An exposed β-strand poses a double problem for a binder: its backbone needs hydrogen-bond partners, and the nonpolar side chains around it need cover from water. The target here, a response regulator transcription factor from Chloroflexota (possibly one domain of it), presents such a strand among helices and loops. A 70-residue minibinder is modelled with its first strand paired against it. All structures and binding effects described here come from prediction, and none from laboratory measurement.

Target sequence: MRQIKEALPETAVVMLTVRDDDDKLFEALKNGAQGYLLKEIRSQDMLAMLRGVMRGEAALSPALAGRVLTEFRRLSRRGFVKADDDCGLTEREQQVLLKVSEGATDKEIAESLTISLNTVKTHIRNILSKLQVSSRREAAKVAKSKGLV

Starting binder, which is the first reference: PPPFPDGDYWIIVVPPDKNGDLNLLFIDPDDGTGYLYRADGKELRKVEKYTVKEVYELAKDLPFDFPFDR

The two are predicted to dock like this:
Amino acid sequence: MRQIKEALPETAVVMLTVRDDDDKLFEALKNGAQGYLLKEIRSQDMLAMLRGVMRGEAALSPALAGRVLTEFRRLSRRGFVKADDDCGLTEREQQVLLKVSEGATDKEIAESLTISLNTVKTHIRNILSKLQVSSRREAAKVAKSKGLV
Amino acid sequence: PPPFPDGDYWIIVVPPDKNGDLNLLFIDPDDGTGYLYRADGKELRKVEKYTVKEVYELAKDLPFDFPFDR
């Protein structure tokens, strides 16, 4: 039983569900899941995919992977076309910057985006670097003046 | 479907042990209870049930943001 605690840094998380809907799929992946399996999957296929996760493979059927790729292209069209205007910000960094521009604290941002406080601080640091400013107040000003938010 | 309770599950995949057995912790995202299964080749067998508190203590350091907001 202590074996699981000692192995936690090397573990991966996969969702197993009866729900075949995009919102659950994307929510799971955004939260850090390495895969998303429908319960209709045969046990042997499930075990093969879960073993592959330990080799760095995604536990996604080809159909689900296609839906993820479609969503990635949709998000990339919105963000990628504005990459120069976005100063190279990732989607998560854009989400954080929006909250900063609204006056949210780091704690409020962490709760809103369901991420750790340390992760928020890292995103803010990266945002400041990419926008070439030295404070979150200036980041909010630049974001509004350039239409990034 | 796998031989375990109805509902959705988060599966924590633990690296294979020295025998090559895959250890899988199934977590119910609605109530947070856990079920440990061991895969020996083609078969899953239930090994243990964990309380919400035990699951939380195992999972709190995972690089995964569990959405327990229901």

The first trial changes binder leucine 36 to tryptophan and phenylalanine 64 to tyrosine, and predicted affinity holds level. Trp36 keeps the contact with target Ile4 and also reaches Gln3, while Tyr64 covers the same target patch as phenylalanine: Val13, Asn31, Gly32 and Ala33. Binder Val14 and Leu58 lose contacts with the target's first helix, perhaps offsetting the larger ring's reach. The reference stands.

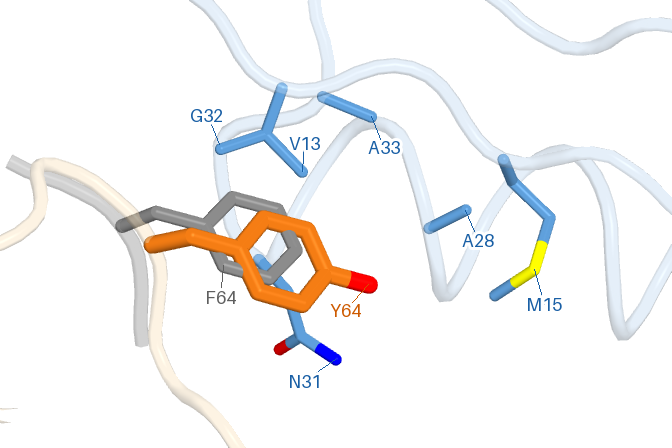
Phenylalanine 64 to tyrosine, with the old side chain gray, the new one orange, and target residues including Val13, Asn31 and Ala33 blue. Each close-up shows one of several predicted models, with close polar atoms joined by dashes; the discussion ignores those that don't recur across predictions.

Changing asparagine 23 to histidine and alanine 39 to valine also leaves predicted affinity about where it was. His23 turns a glancing contact with target Gln3 into a hydrogen bond, and Val39 rests on target Leu47 as alanine did. A new hydrogen bond may earn little when its partners must give up water to form it. Neither substitution is kept.

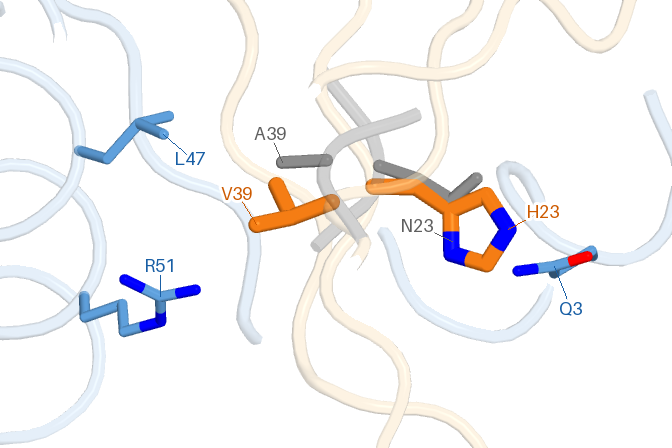
Asparagine 23 to histidine and alanine 39 to valine, with target Gln3, Leu47 and Arg51.

With tyrosine 50 to histidine and aspartate 65 to serine, predicted affinity falls. Tyr50, on the binder's fourth strand, lay against target Met1, and Asp65 made a backbone hydrogen bond with target Asn31. Neither replacement holds a steady contact, and the pose shifts. Serine has the same backbone groups as aspartate, so the lost bond probably reflects a displaced loop.

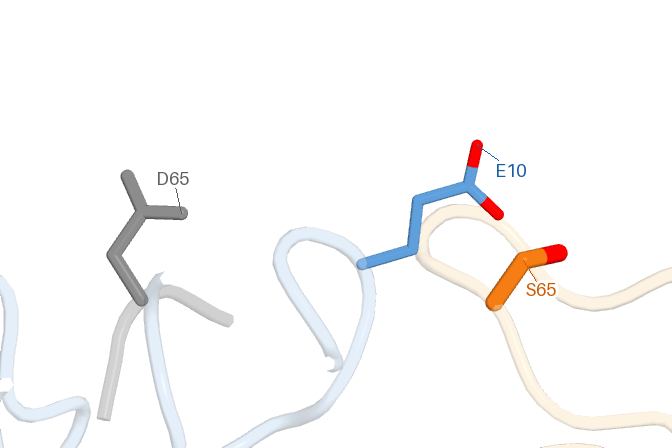
Aspartate 65 to serine near target Glu10, with the old binder laid onto the new pose.

Tryptophan 10 to methionine, together with phenylalanine 64 to tyrosine, produces no clear change in predicted affinity. On the binder's pairing strand, Met10 still covers target Val13 and Met15 but gives up Ala28. Tyr64 keeps its patch, and binder Asp8 gains a salt bridge to target Arg19 while losing other contacts. A flexible nonpolar chain seems able to replace much of the indole in this setting, but the pair is not adopted.

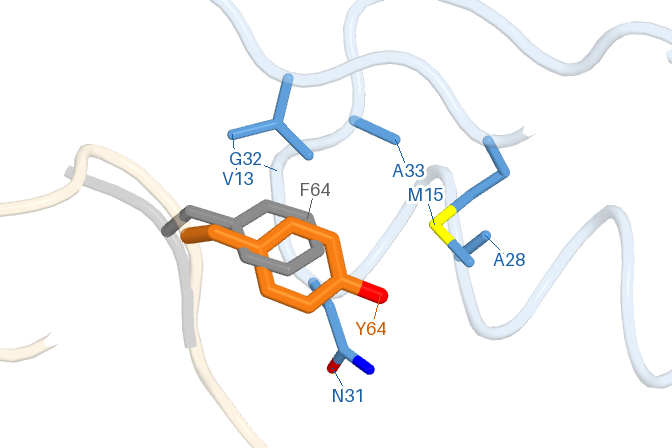
Phenylalanine 64 to tyrosine, with target Val13, Met15, Ala28 and Asn31.

The next trial combines tyrosine 50 to leucine with phenylalanine 64 to tyrosine, and predicted affinity is essentially unchanged. Leu50 preserves the binder's contact with target Met1, suggesting that nonpolar surface is enough there. Tyr64 loses target Ala33 but retains the rest of its patch. The starting design remains the reference.

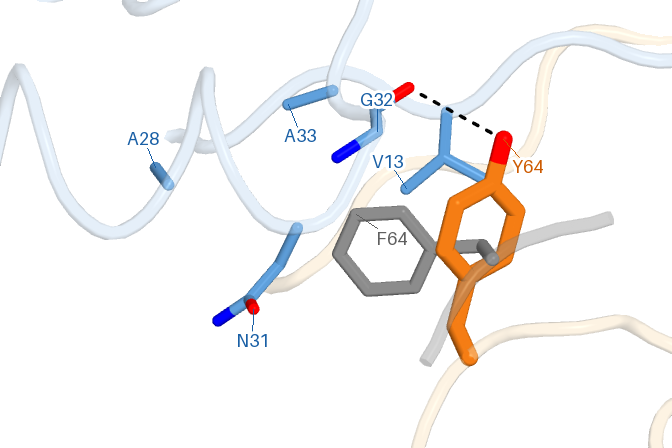
Phenylalanine 64 to tyrosine, with target Val13, Asn31, Gly32 and Ala33.

Predicted affinity falls with tryptophan 10 to leucine and isoleucine 11 to phenylalanine. Leu10 reaches only target Met15, abandoning Val13 and Ala28. Phe11 maintains backbone pairing with target Val14 but trades target Leu50 for Met46. Since the strands stay paired, poorer side-chain fit is the likely cause, although the two substitutions cannot be weighed separately.

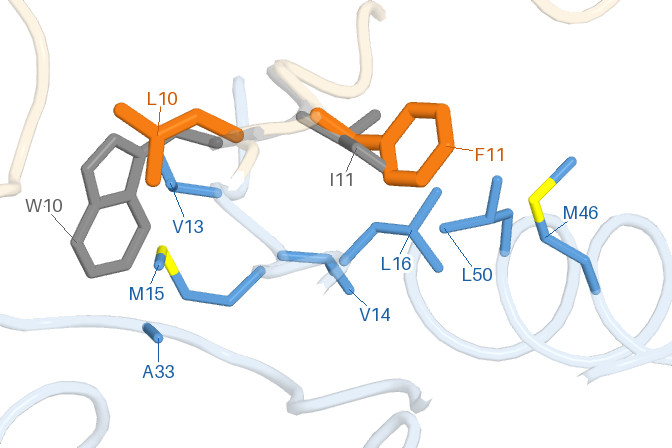
Tryptophan 10 to leucine and isoleucine 11 to phenylalanine, with target Val13, Val14, Met15, Met46 and Leu50.

When phenylalanine 4 goes to leucine and proline 67 to arginine, predicted affinity rises. Neither new side chain contributes much directly: Leu4 only grazes target Leu16, where phenylalanine lay against Leu16 and Lys39, and Arg67 loses proline's faint contact with target Glu27 and Asn31. The gain appears at binder Pro1, which settles on target Lys39 and Ile41 and makes a backbone hydrogen bond to Ser43. The smaller residue at position 4 may let the amino terminus lie down. Both substitutions enter the new reference.

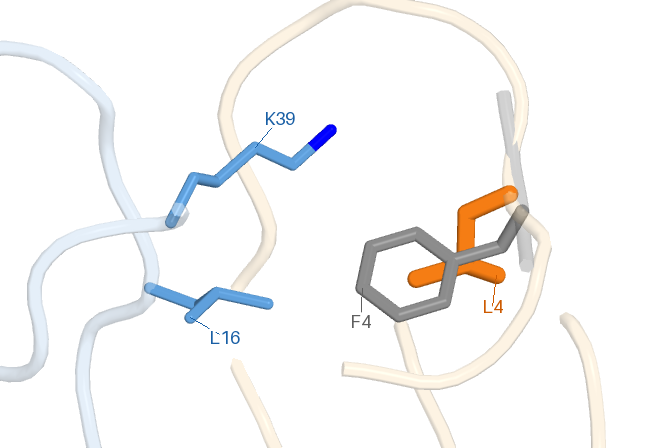
Phenylalanine 4 to leucine, with target Leu16 and Lys39.

Proline 1 to alanine, with leucine 4 returned to phenylalanine, makes predicted affinity fall. Phe4 regains its packing against target Leu16, but Ala1 loses target Lys39 and Ile41 and merely brushes Ser43. The result is consistent with a seated terminus being worth more than the aromatic contact, and the reference is retained.

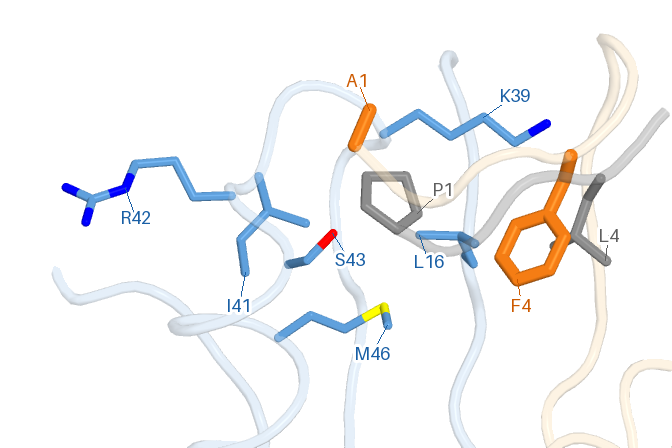
Proline 1 to alanine and leucine 4 to phenylalanine, with target Leu16, Lys39, Ile41 and Ser43.

Leucine 4 to tryptophan and tryptophan 10 to tyrosine likewise bring a fall in predicted affinity. Trp4 spreads over target Leu16, Ser43 and Met46, while binder Pro1 loses its hold, as though the two compete for space. Tyr10 touches only target Met15, whereas tryptophan in the reference also covers Val13, Val14 and Ala28. Either loss could account for the outcome.

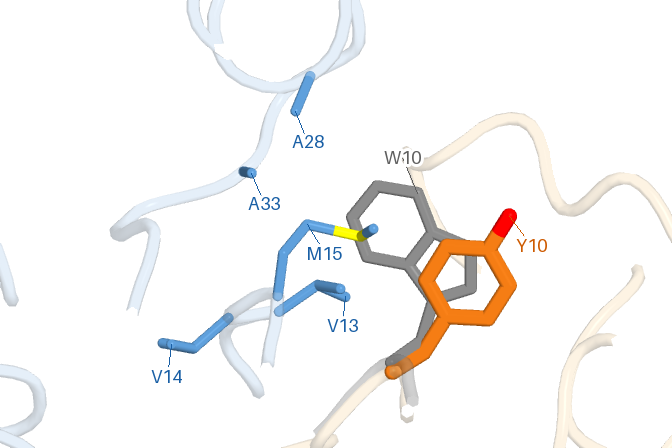
Tryptophan 10 to tyrosine, with target Val13, Val14, Met15 and Ala28.

In the trial of tryptophan 10 to methionine with leucine 58 to glutamate, predicted affinity falls. Met10 again retains target Val13 and Met15. Leu58, on the binder's helix, covered target Met1, Ile4, Lys5 and Leu8, but glutamate only skims Met1 and Arg2. Because Met10 was tolerated earlier, suspicion rests mainly on the carboxylate, which is costly to bury against a largely nonpolar helix face.

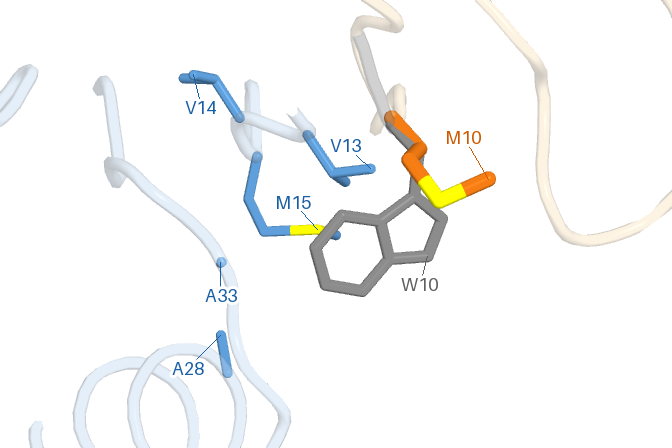
Tryptophan 10 to methionine, with target Val13, Val14, Met15 and Ala28.

Tryptophan 10 to phenylalanine and phenylalanine 26 to glutamine cause predicted affinity to fall steeply. The complex can no longer be modelled with confidence, so the new contacts cannot be read. In the reference, Phe26 on the binder's second strand covers target Leu16 and Met46. Making it polar while shrinking Trp10 plausibly weakens packing on both faces of the target strand at once.

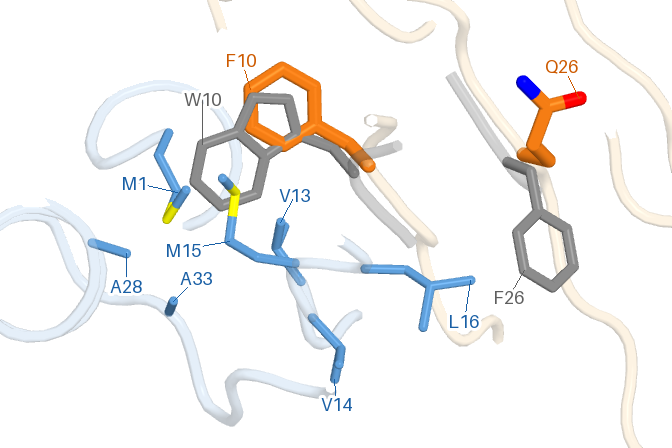
Tryptophan 10 to phenylalanine and phenylalanine 26 to glutamine, with target Val13, Met15, Leu16 and Ala28.

Glycine 41 to tryptophan with leucine 62 to glutamate also gives a large fall in predicted affinity. Gly41 offered a backbone hydrogen bond to target Arg51, and Leu62 covered target Leu8; neither replacement engages the target steadily. Binder Asp40 takes over the bond to Arg51, but Pro1 slips off target Lys39 and Ile41. The loop may need glycine's conformational freedom, and a charge is a poor partner for leucine.

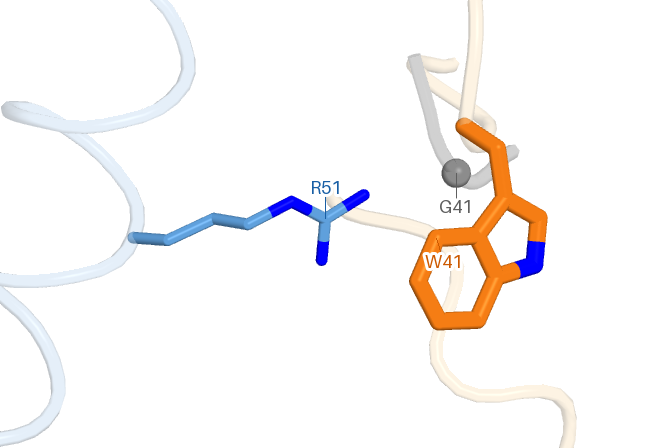
Glycine 41 to tryptophan, with target Arg51.

Predicted affinity falls for glycine 7 to serine paired with leucine 58 to glutamate. Ser7 keeps its backbone hydrogen bond to target Lys39, though binder Pro5 and Tyr9 lose their contacts with that lysine. Glu58 makes only marginal contact with target Ile4 and Leu8. Its second appearance in a weaker prediction strengthens the case for a nonpolar residue here, without clearing the serine.

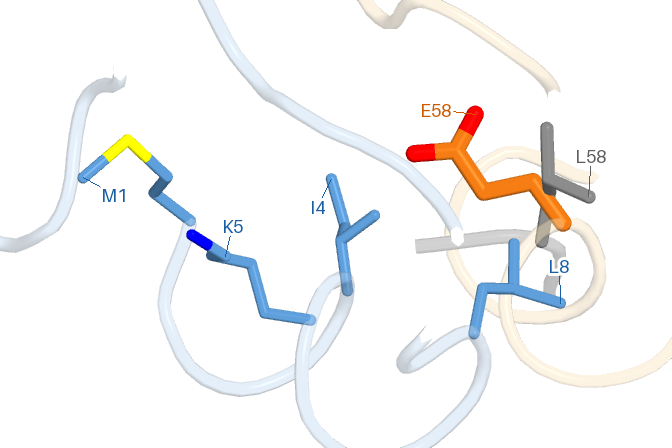
Leucine 58 to glutamate, with target Met1, Ile4, Lys5 and Leu8.

After proline 2 to leucine and leucine 62 to alanine, predicted affinity falls. Leu2 extends proline's contact with target Met46 to Leu16 and Ser43, but binder Pro1 is dislodged, echoing the trial with Trp4. Ala62 is apparently too short to cover target Leu8. The extra packing at position 2 does not seem to repay these losses, and the reference is unchanged.

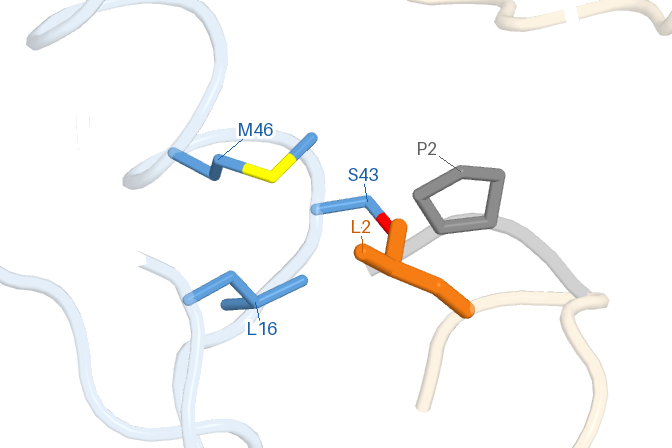
Proline 2 to leucine, with target Leu16, Ser43 and Met46.

With isoleucine 12 to valine and aspartate 40 to serine, predicted affinity rises. Val12 preserves the β-branching that suits a strand and sits on target Thr11 just as isoleucine did. Ser40 lightly touches target Arg51, where aspartate had no steady partner. Small contacts are lost elsewhere, and the contacts do not explain the gain. This design becomes the reference.

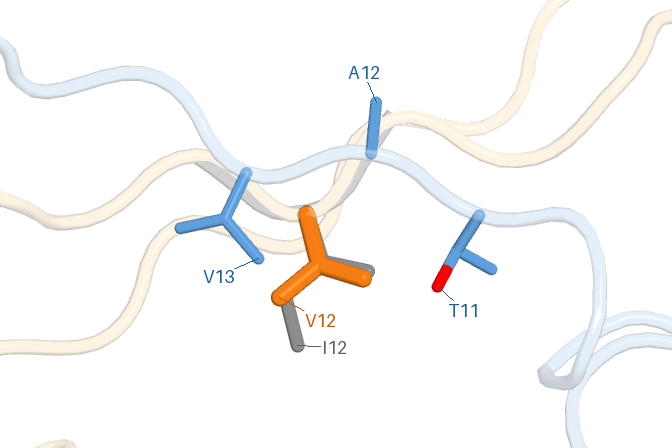
Isoleucine 12 to valine, with target Thr11, Ala12 and Val13.

Proline 63 to valine and phenylalanine 66 to tryptophan lead to a fall in predicted affinity. Val63 gains contact with target Leu8 and Glu10, but Trp66 leaves the nonpolar target Val13 for Glu10. Binder Leu36, Tyr50 and Leu58 also lose contacts at the start of the target's first helix. Removing the proline and enlarging the ring may rearrange this loop unfavorably, and both substitutions are set aside.

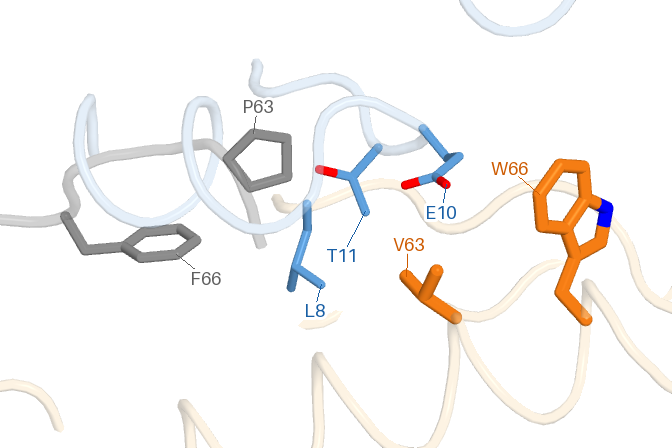
Proline 63 to valine and phenylalanine 66 to tryptophan, with target Leu8, Glu10 and Thr11 and the old binder laid onto the new pose.

The best design overall carries Leu4, Val12, Ser40 and Arg67. Its predicted affinity is far above that of the start, and its interface is modelled with confidence.

Final binder: PPPLPDGDYWIVVVPPDKNGDLNLLFIDPDDGTGYLYRASGKELRKVEKYTVKEVYELAKDLPFDFRFDR

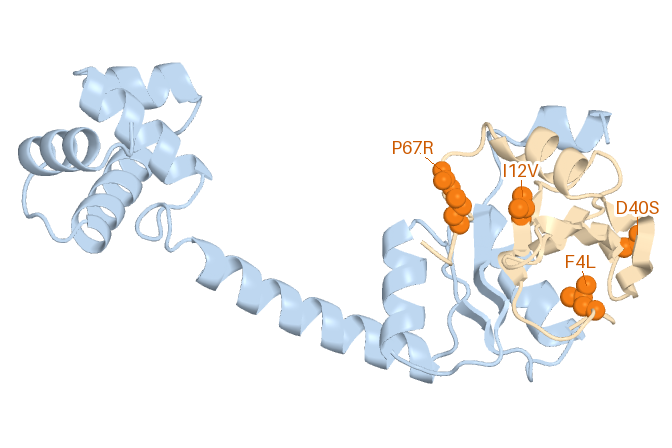
The whole final complex, with the target pale blue, the binder pale orange and the side chains that differ from the start as orange spheres.

The predictions favor a binder built around strand pairing, with the backbones of binder Tyr9, Ile11 and Val13 bonded to target Leu16, Val14 and Ala12. Nonpolar side chains cover both faces. On one, binder Trp10, Phe64 and Phe66 surround target Val13, with methionine tolerated in one setting at position 10 and tyrosine at 64. On the other, binder Ile11, Val13, Leu22, Leu24 and Phe26 cover target Leu16, Met46 and Leu50. Binder Leu58 and Leu62 supply aliphatic cover for the target's first helix, and tyrosine or leucine at position 50 meets its Met1. At the margins, the favored designs keep binder Gly41 beside target Arg51 and a modest side chain at position 4, with Pro1 seated on target Lys39, Ile41 and Ser43.

Although every substitution was tested in a pair, the predictions argue against glutamate at binder positions 58 and 62, a polar residue at 26, leucine or smaller rings at 10, and added bulk at 2, 4, 11, 41 or 66. A new contact tends to be a poor bargain when it displaces one already in place.